The surface this antibody Fv covered on the bacterial protein TrpR YerC/YecD was mostly helical, with exposed leucines and a tyrosine lying among arginines and acidic side chains. Nothing here rests on a binding measurement; the structures and the effects of mutations were all computed.

The target sequence: MFEPKIRNEQTDLLMEAMQKLQSAEDAYRFFEDICTIAEVKSMAQRIEVARLLRAGVTYQEIAKETGASSATISRVNRALLYGADGYRRVLDALESTEE

The starting Fv: VH: QVQLVQSGAEVKKPGASVKVSCKGSGYDFSRGPIHWVRQAPGQRLEWIGEIETYDGKTKYNQKFKGRVTLTVDISASTAYMELSSLRSEDTAVYYCARGRMKDPRILEIWGQGTLVTVSS VL: DVVMTQSPLSLPVTPGEPASISCRSSQSLLSRTGIIRLNWYLQKPGQSPQLLIYGASNRASGVPDRFSGSGSGTDFTLKISRVEAEDVGVYYCMQSLQSPYTFGQGTKVEIK

Folding the sequences together gives this model.
């Protein structure tokens, strides 16, 4: 059983809201309303870093391709190795041909 | 230090079942799937299936048509493969393997193999 | 099922000489996340398979740099720049793009 570290009443509502997104359009609409452009760019950068780390790309190339700092790349790598399996599960699902 | 250690060789008659164990050590066994692969004498490697140790979800090679069951006991850090209705063609070395932590489709750590012989 | 075809199936080599093994898949192995789902394994006599190359070209930890992998789409190559006695065994390519994961026939490398 997964025990979220970030759980409270407000984050429970956020996660329930996330589950109501049924399309890419729904996701864009919601994120445009609740996030700044910088926040969306930061999250997009982190998942691209995770994708490249799984592909075996070096830290140096990842920084060049994504603009991510070494601290960001290291944090994403630690999450892949020791985190909650969020990146792994999502990236594996994206790889499936049977979406 | 990371190891997968399998149970010993088995001799079975046609129609019987066999259950092979695979014990993991040196890592958090609940992290990442265990794959099962076999190799009949002189043949290529053949993927049997995988089990996600976190939640027990499985994927099976359809070739085995419901004859294989993969299970896991997290408290014992052990995965199991049971193959039923054995035939002589099932004579093979059976391996378990663990996928890499970052990418479970890359079979990095392998058990020593378990010979299963099916003969009348 | 994705069919994996290796050539040659037998490869006698002289120590110190290069060796090259081909692997072809019946469909592209490029995943939607940009990973080429082609791995290479070596099975030394009497041993379990060991990972050599993942993602078509990435050497696994501890694998000597005389081993290199290349290729994309459906055509892949494993090269050994200078074969050593410890490199004998059967080499397999494997696809992990879609279930069931499948292996090539194997290429037996031996010293002549």
């Amino acid at each position: 059983m997964f025990e979220p570290k970030i759980r409270n009443e407000q984050t429970d509502l956020l996660m329930e809201a996330m589950q109501k997104l049924q399309s890419a359009e729904d996701a864009y609409r919601f994120f445009e309303d609740i996030c700044t452009i910088a926040e969306v760019k930061s999250m997009a950068q982190r998942i691209e870093v995770a994708r490249l780390l799984r592909a075996g790309v070096t830290y140096q190339e990842i920084a060049k391709e994504t603009g991510a700092s070494s601290a960001t790349i290291s944090r994403v790598n630690r999450a892949l190795l020791y985190g909650a399996d969020g990146y792994r599960r999502v990236l594996d699902a994206l790889e499936s041909t049977e979406e | 230090q990371v190891q997968l250690v399998q149970s010993g060789a088995e001799v079975k008659k046609p129609g019987a079942s066999v259950k092979v164990s695979c014990k993991g050590s040196g890592y958090d066994f609940s992290r990442g799937p265990i794959h099962w692969v076999r190799q009949a004498p002189g043949q290529r490697l053949e993927w049997i299936g995988e089990i996600e140790t976190y939640d027990g979800k499985t994927k099976y090679n359809q070739k085995f048509k419901g004859r294989v069951t993969l299970t896991v006991d997290i408290s014992a850090s052990t995965a199991y493969m049971e193959l039923s209705s054995l035939r002589s063609e099932d004579t093979a070395v059976y391996y378990c393997a663990r996928g890499r932590m970052k990418d479970p489709r890359i079979l990095e750590i392998w058990g020593q193999g378990t010979l299963v012989t099916v003969s009348s | 099922d994705v069919v994996m075809t290796q050539s040659p199936l037998s490869l006698p080599v002289t120590p110190g000489e290069p060796a090259s093994i081909s692997c072809r898949s019946s469909q592209s192995l490029l995943s939607r996340t940009g990973i080429i789902r082609l791995n290479w394994y070596l099975q030394k006599p009497g041993q379990s398979p060991q990972l050599l190359i993942y993602g078509a070209s990435n050497r696994a930890s501890g694998v000597p740099d005389r081993f290199s992998g290349s290729g994309s789409g459906t055509d892949f190559t494993l090269k050994i720049s200078r074969v050593e006695a410890e490199d004998v065994g059967v080499y397999y390519c494997m696809q992990s793009l879609q279930s069931p994961y499948t292996f090539g026939q194997g290429t037996k490398v031996e010293i002549k």

H: and L: mark the antibody's heavy and light chains, and residues without a prefix belong to the target. Numbering runs sequentially along each chain rather than following an antibody scheme. Each candidate was a single mutation of the current lead, initially the starting Fv, and was judged against it.

In the first candidate, H:Glu52 to Lys appeared to compromise predicted binding severely. The glutamate, in CDR-H2, had formed a salt bridge with Arg88, and the mutant could not be placed reliably on the target. Setting a positive charge opposite that arginine probably turned attraction into repulsion.

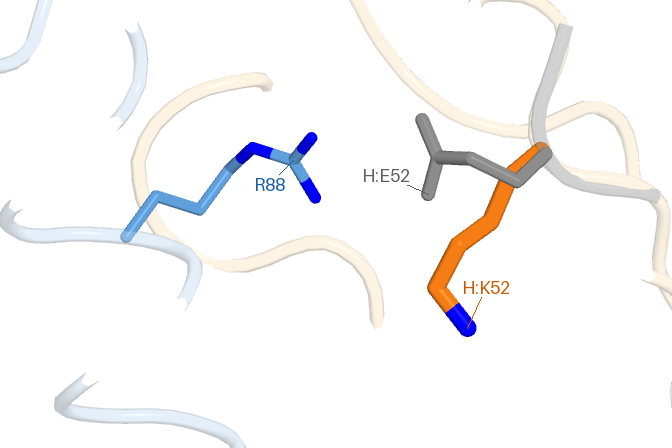
H:Glu52 to Lys beside Arg88, overlaid on the earlier pose, with the old side chain gray, the new one orange and target residues blue. In every panel, a dashed line is a polar contact in that particular model; the text counts only contacts that most of the models share.

As a result of L:Ile35 to Asp, in CDR-L1, much of the predicted affinity was lost. The isoleucine had rested against Arg54 and Ala55, where a carboxylate was presumably a poor substitute for nonpolar surface. No trustworthy complex emerged to show the details.

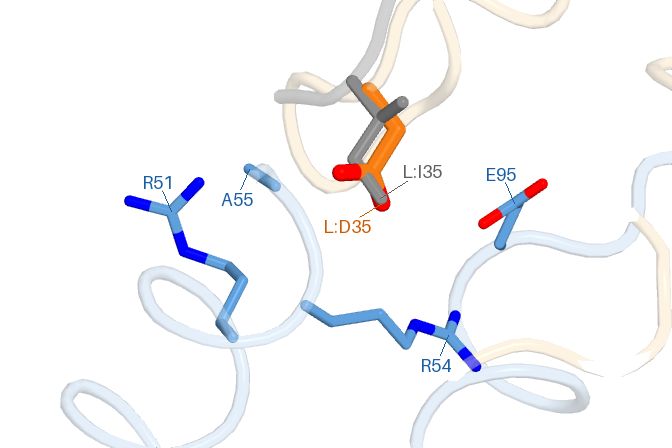
L:Ile35 to Asp, with Arg51, Arg54, Ala55 and Glu95.

With H:Arg31 to Asn, in CDR-H1, what we saw was looser modelled binding. The arginine had hydrogen-bonded to the Leu81 backbone, lain against Tyr82 and paired with Asp85. A short, neutral amide seemed unlikely to do all that, though the mutant's placement was too uncertain to inspect.

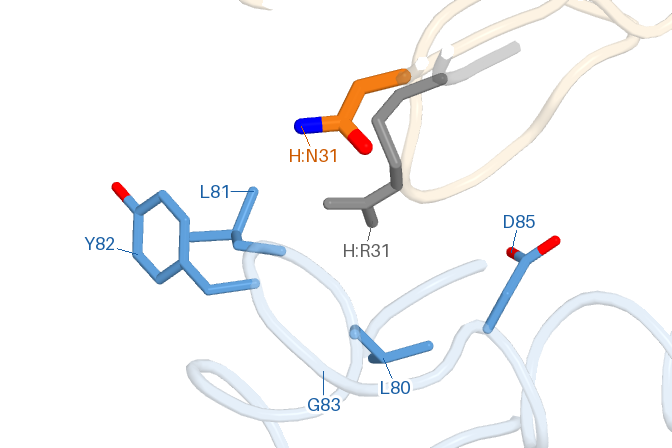
H:Arg31 to Asn, with Leu80, Leu81, Tyr82, Gly83 and Asp85.

When the binder took on H:Pro33 to Val, its predicted engagement was enhanced, and this candidate became the current lead. The CDR-H1 proline had made no stable contact, and valine only grazed Arg88. Elsewhere, H:Lys102 gained a backbone hydrogen bond to Arg54 while H:Met101 eased off Leu81, so the benefit may have come indirectly, from the loops settling differently.

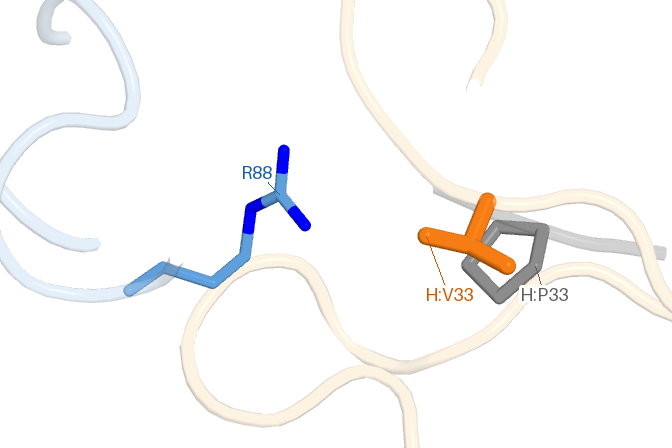
H:Pro33 to Val, with Arg88.

By the calculation, L:Arg37 to Lys appeared neutral, and it was not kept. Either side chain at this CDR-L1 position bridged to Glu95 while sitting near the like charge of Arg54. H:Arg105 lost its bridge to Glu95, and H:Asp103 came near the acidic Asp92 and Glu95, without evident net cost.

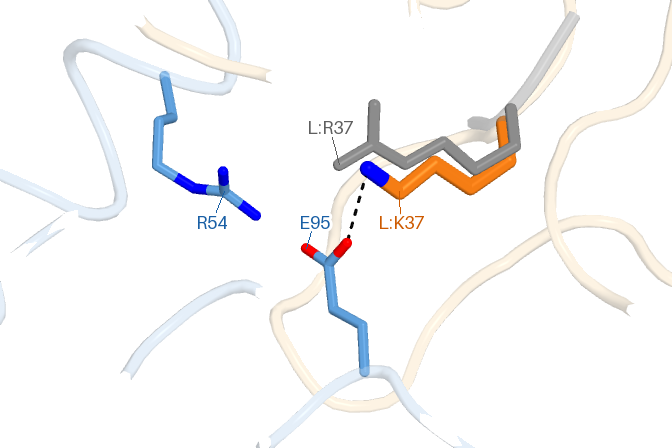
L:Arg37 to Lys, with Arg54 and Glu95.

Through H:Tyr54 to Ser, predicted affinity was gained, and the serine joined H:Val33 in the current lead. The CDR-H2 tyrosine had packed against Phe2 and Arg89 and hydrogen-bonded to the latter, whereas serine merely brushed Met1 and Arg89. The contacts did not explain the gain; perhaps the ring had been awkward to accommodate.

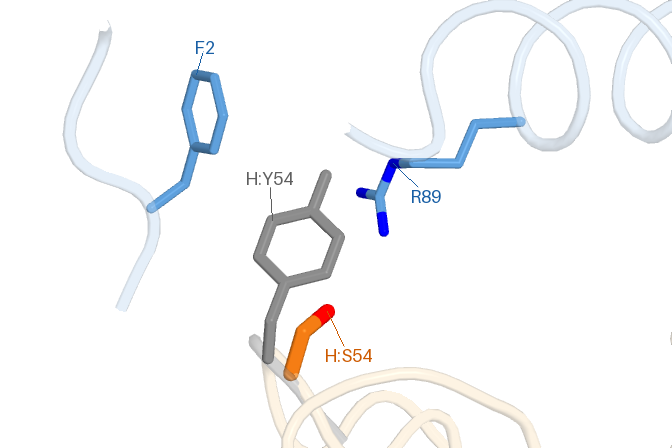
H:Tyr54 to Ser, with Phe2 and Arg89.

Introducing L:Arg32 to Tyr gave looser binding in the model. This CDR-L1 arginine had only skimmed Leu94 and Glu95, and tyrosine found no lasting partner. Positive charge near the acidic end of the target may have helped even without a salt bridge.

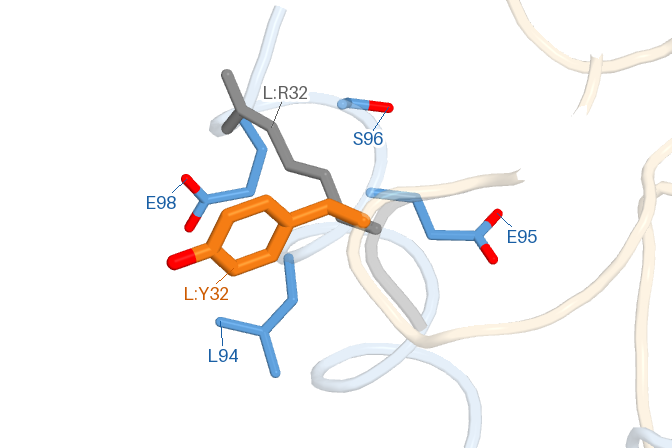
L:Arg32 to Tyr, with Leu94, Glu95, Ser96 and Glu98.

With the framework mutation L:Tyr54 to Asn, engagement was predicted to be preserved, and the lead stayed as it was. The tyrosine had made glancing contact with Arg54 and Gly56, which asparagine gave up. The ring apparently contributed little at this edge of the site.

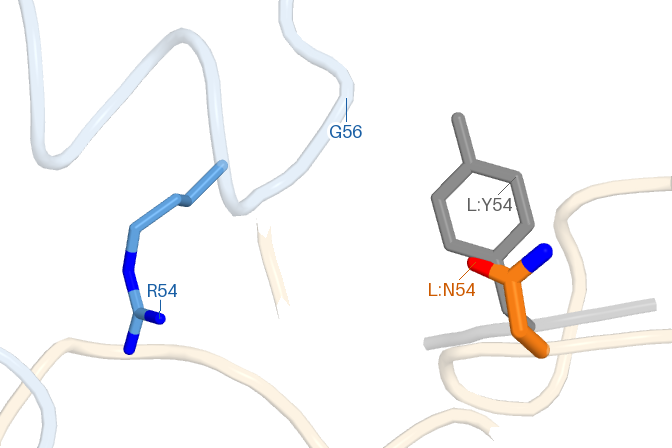
L:Tyr54 to Asn, with Arg54 and Gly56.

L:Ser31 to Lys appeared to compromise computed binding. The CDR-L1 serine had sat against Glu95; lysine kept that contact, hydrogen-bonded to the Glu95 backbone and reached Glu98 for a salt bridge. However, L:Thr33 lost its hydrogen bond and packing with Glu95, and H:Arg105 lost its bridge to Asp92. The new interactions seemingly did not repay what they displaced.

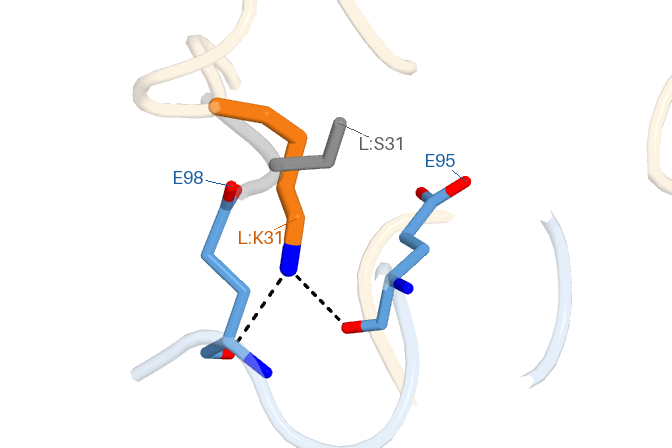
L:Ser31 to Lys, with Glu95 and Glu98.

As a result of H:Asp103 to Tyr, in CDR-H3, predicted affinity fell steeply. A salt bridge with Arg54 was exchanged for a hydrogen bond to the Leu53 backbone. H:Arg31 let go of Asp85 and moved its hydrogen bond from the Leu81 backbone to that of Tyr82, while H:Arg105 parted from Asp92. Although H:Met101 now packed against Leu81 and Tyr82, the lost charge and added bulk seemed to unsettle ion pairs across the site.

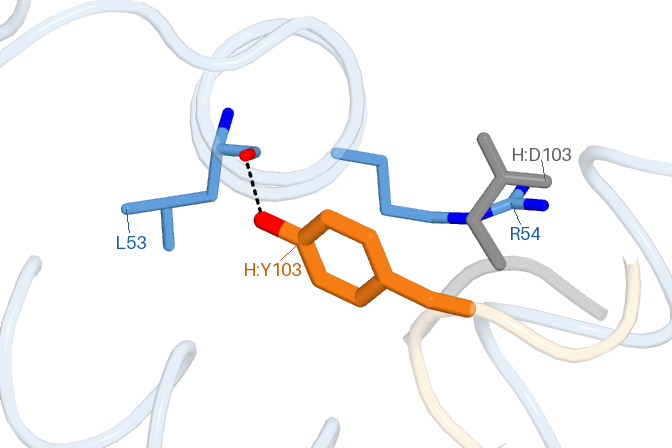
H:Asp103 to Tyr, with Leu53 and Arg54.

With H:Pro104 to Asn, modelled binding held steady, and the lead kept its proline. That CDR-H3 ring had leaned on Arg88, whereas asparagine lightly touched Arg88 and Asp92. The bridge from H:Arg105 to Asp92 disappeared here too, suggesting that neither it nor the proline was essential.

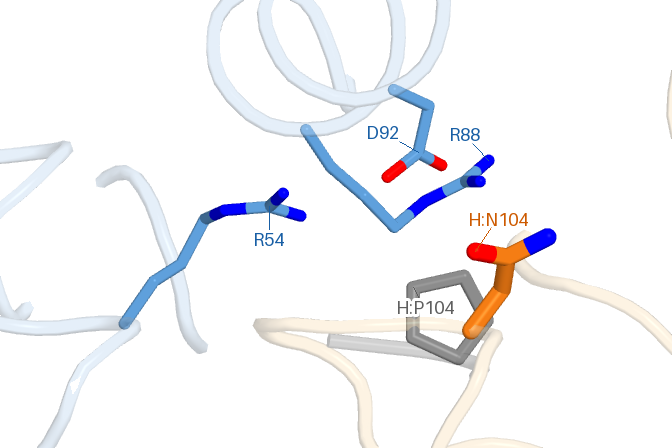
H:Pro104 to Asn, with Arg54, Arg88 and Asp92.

When the binder took on H:Lys102 to Phe, also in CDR-H3, its predicted engagement was impaired. Both residues lay against Leu80 and Leu81 and made the backbone hydrogen bond to Arg54. Phenylalanine added packing with Leu53 and Asn77 but gave up lysine's hydrogen bond to Asn77. The spot seemed to prefer a flexible hydrocarbon stem with a polar tip.

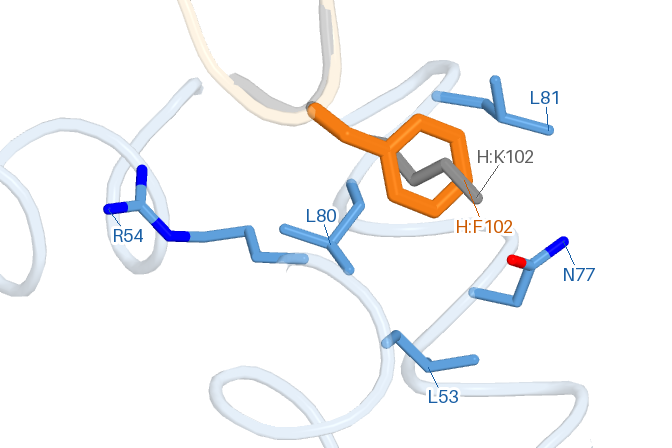
H:Lys102 to Phe, with Leu53, Arg54, Asn77, Leu80 and Leu81.

H:Arg31 to Asn, now on the lead carrying H:Val33 and H:Ser54, appeared to compromise predicted binding badly. Here the arginine had hydrogen-bonded to the backbones of Leu80, Leu81 and Gly83, besides packing against Tyr82 and pairing with Asp85. Asparagine retained only a faint contact with Asp85, pointing to a need for arginine's reach, charge and hydrogen-bond donors.

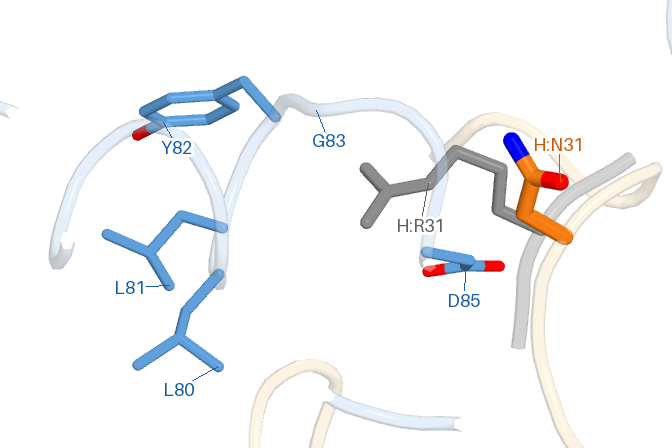
H:Arg31 to Asn, with Leu80, Leu81, Tyr82, Gly83 and Asp85.

With H:Met101 to Gln, predicted affinity was neither gained nor lost, so methionine stayed. It had sat loosely by Leu80, Leu81 and Arg88, while glutamine packed against Leu81 and hydrogen-bonded to Asp85. That bond from CDR-H3 may only have offset the cost of taking an amide out of water.

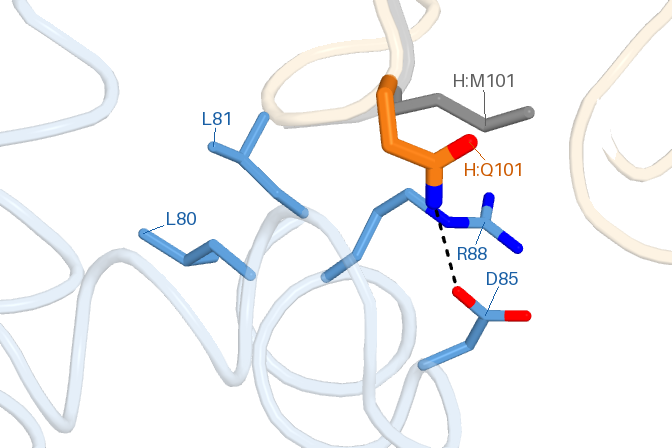
H:Met101 to Gln, with Leu80, Leu81, Asp85 and Arg88.

Introducing L:Arg37 to Lys into this lead gave tighter predicted binding, and the mutation was carried forward. Lysine kept the Glu95 salt bridge and now packed against that residue too, still close to Arg54. H:Pro104 gained contact with Asp92, but H:Arg105 lost its bridges to Asp92 and Glu95, H:Asp103 approached those same acids, and L:Ser31 came off Glu95. These mixed changes offered no clear explanation. Since the mutation had been neutral before H:Ser54 was present, its value apparently depended on the background.

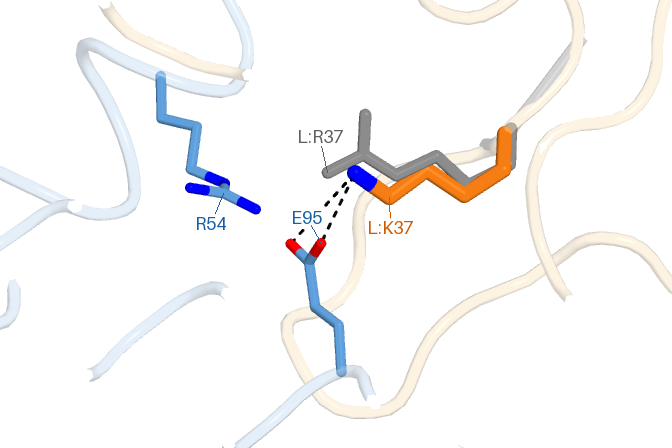
L:Arg37 to Lys, with Arg54 and Glu95.

When the current lead took on L:Ile35 to Asp, its modelled engagement was greatly impaired. Aspartate left Arg54 and Ala55 to pack and form a salt bridge with Arg51, but lay near the like charge of Glu95, and L:Thr33 lost its hydrogen bond to that glutamate. The ion pair probably could not make up for the repulsion and the missing nonpolar contact.

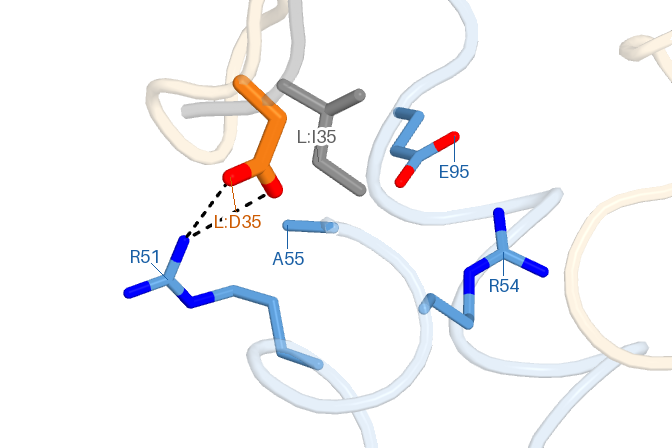
L:Ile35 to Asp, with Arg51, Arg54, Ala55 and Glu95.

By the calculation, L:Ile35 to Phe appeared to compromise binding. The ring kept Ala55 but traded Arg54 for Arg51 and Leu52, while H:Lys102 picked up packing against Arg54. Taken with the aspartate results, this suggested that the position needed isoleucine's size and shape as well as its hydrophobicity.

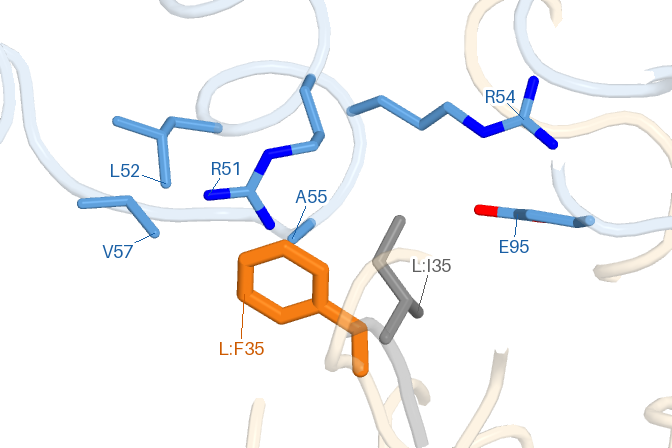
L:Ile35 to Phe, with Arg51, Leu52, Arg54, Ala55, Val57 and Glu95.

The best design of the series combined H:Pro33 to Val, H:Tyr54 to Ser and L:Arg37 to Lys. It ranked far above the start in predicted binding, and its interface was modelled with confidence.

Its sequence: VH: QVQLVQSGAEVKKPGASVKVSCKGSGYDFSRGVIHWVRQAPGQRLEWIGEIETSDGKTKYNQKFKGRVTLTVDISASTAYMELSSLRSEDTAVYYCARGRMKDPRILEIWGQGTLVTVSS VL: DVVMTQSPLSLPVTPGEPASISCRSSQSLLSRTGIIKLNWYLQKPGQSPQLLIYGASNRASGVPDRFSGSGSGTDFTLKISRVEAEDVGVYYCMQSLQSPYTFGQGTKVEIK

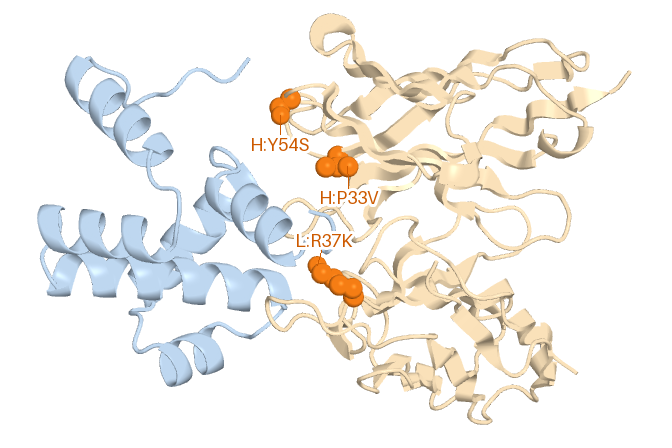
The whole final complex, with the target pale blue, the binder pale orange and side chains that differ from the start as orange spheres.

Against this target, the predictions favored arginine at H:31 to grip the backbone around Leu81 and pair with Asp85, glutamate at H:52 facing Arg88 and Arg89, and aspartate at H:103 facing Arg54. They also favored lysine at H:102, running past Leu80 and Leu81 to Asn77, and a medium-sized aliphatic side chain at L:35 against Arg54 and Ala55. H:Asp55, L:Thr33 and L:Asn58 supplied further polar contacts but were never varied. Around these, the preference was for valine at H:33, a small serine at H:54 and, in that setting, lysine at L:37 beside Glu95, while H:101, H:104 and L:54 each tolerated the substitution tried.

The predictions argued against removing or reversing the anchoring charges, putting an acid at L:35, lengthening L:31 to lysine, or placing aromatic rings at L:32, L:35, H:102 or H:103. Extra contacts were a poor guide on their own, since what a mutation displaced often seemed to matter more than what it added.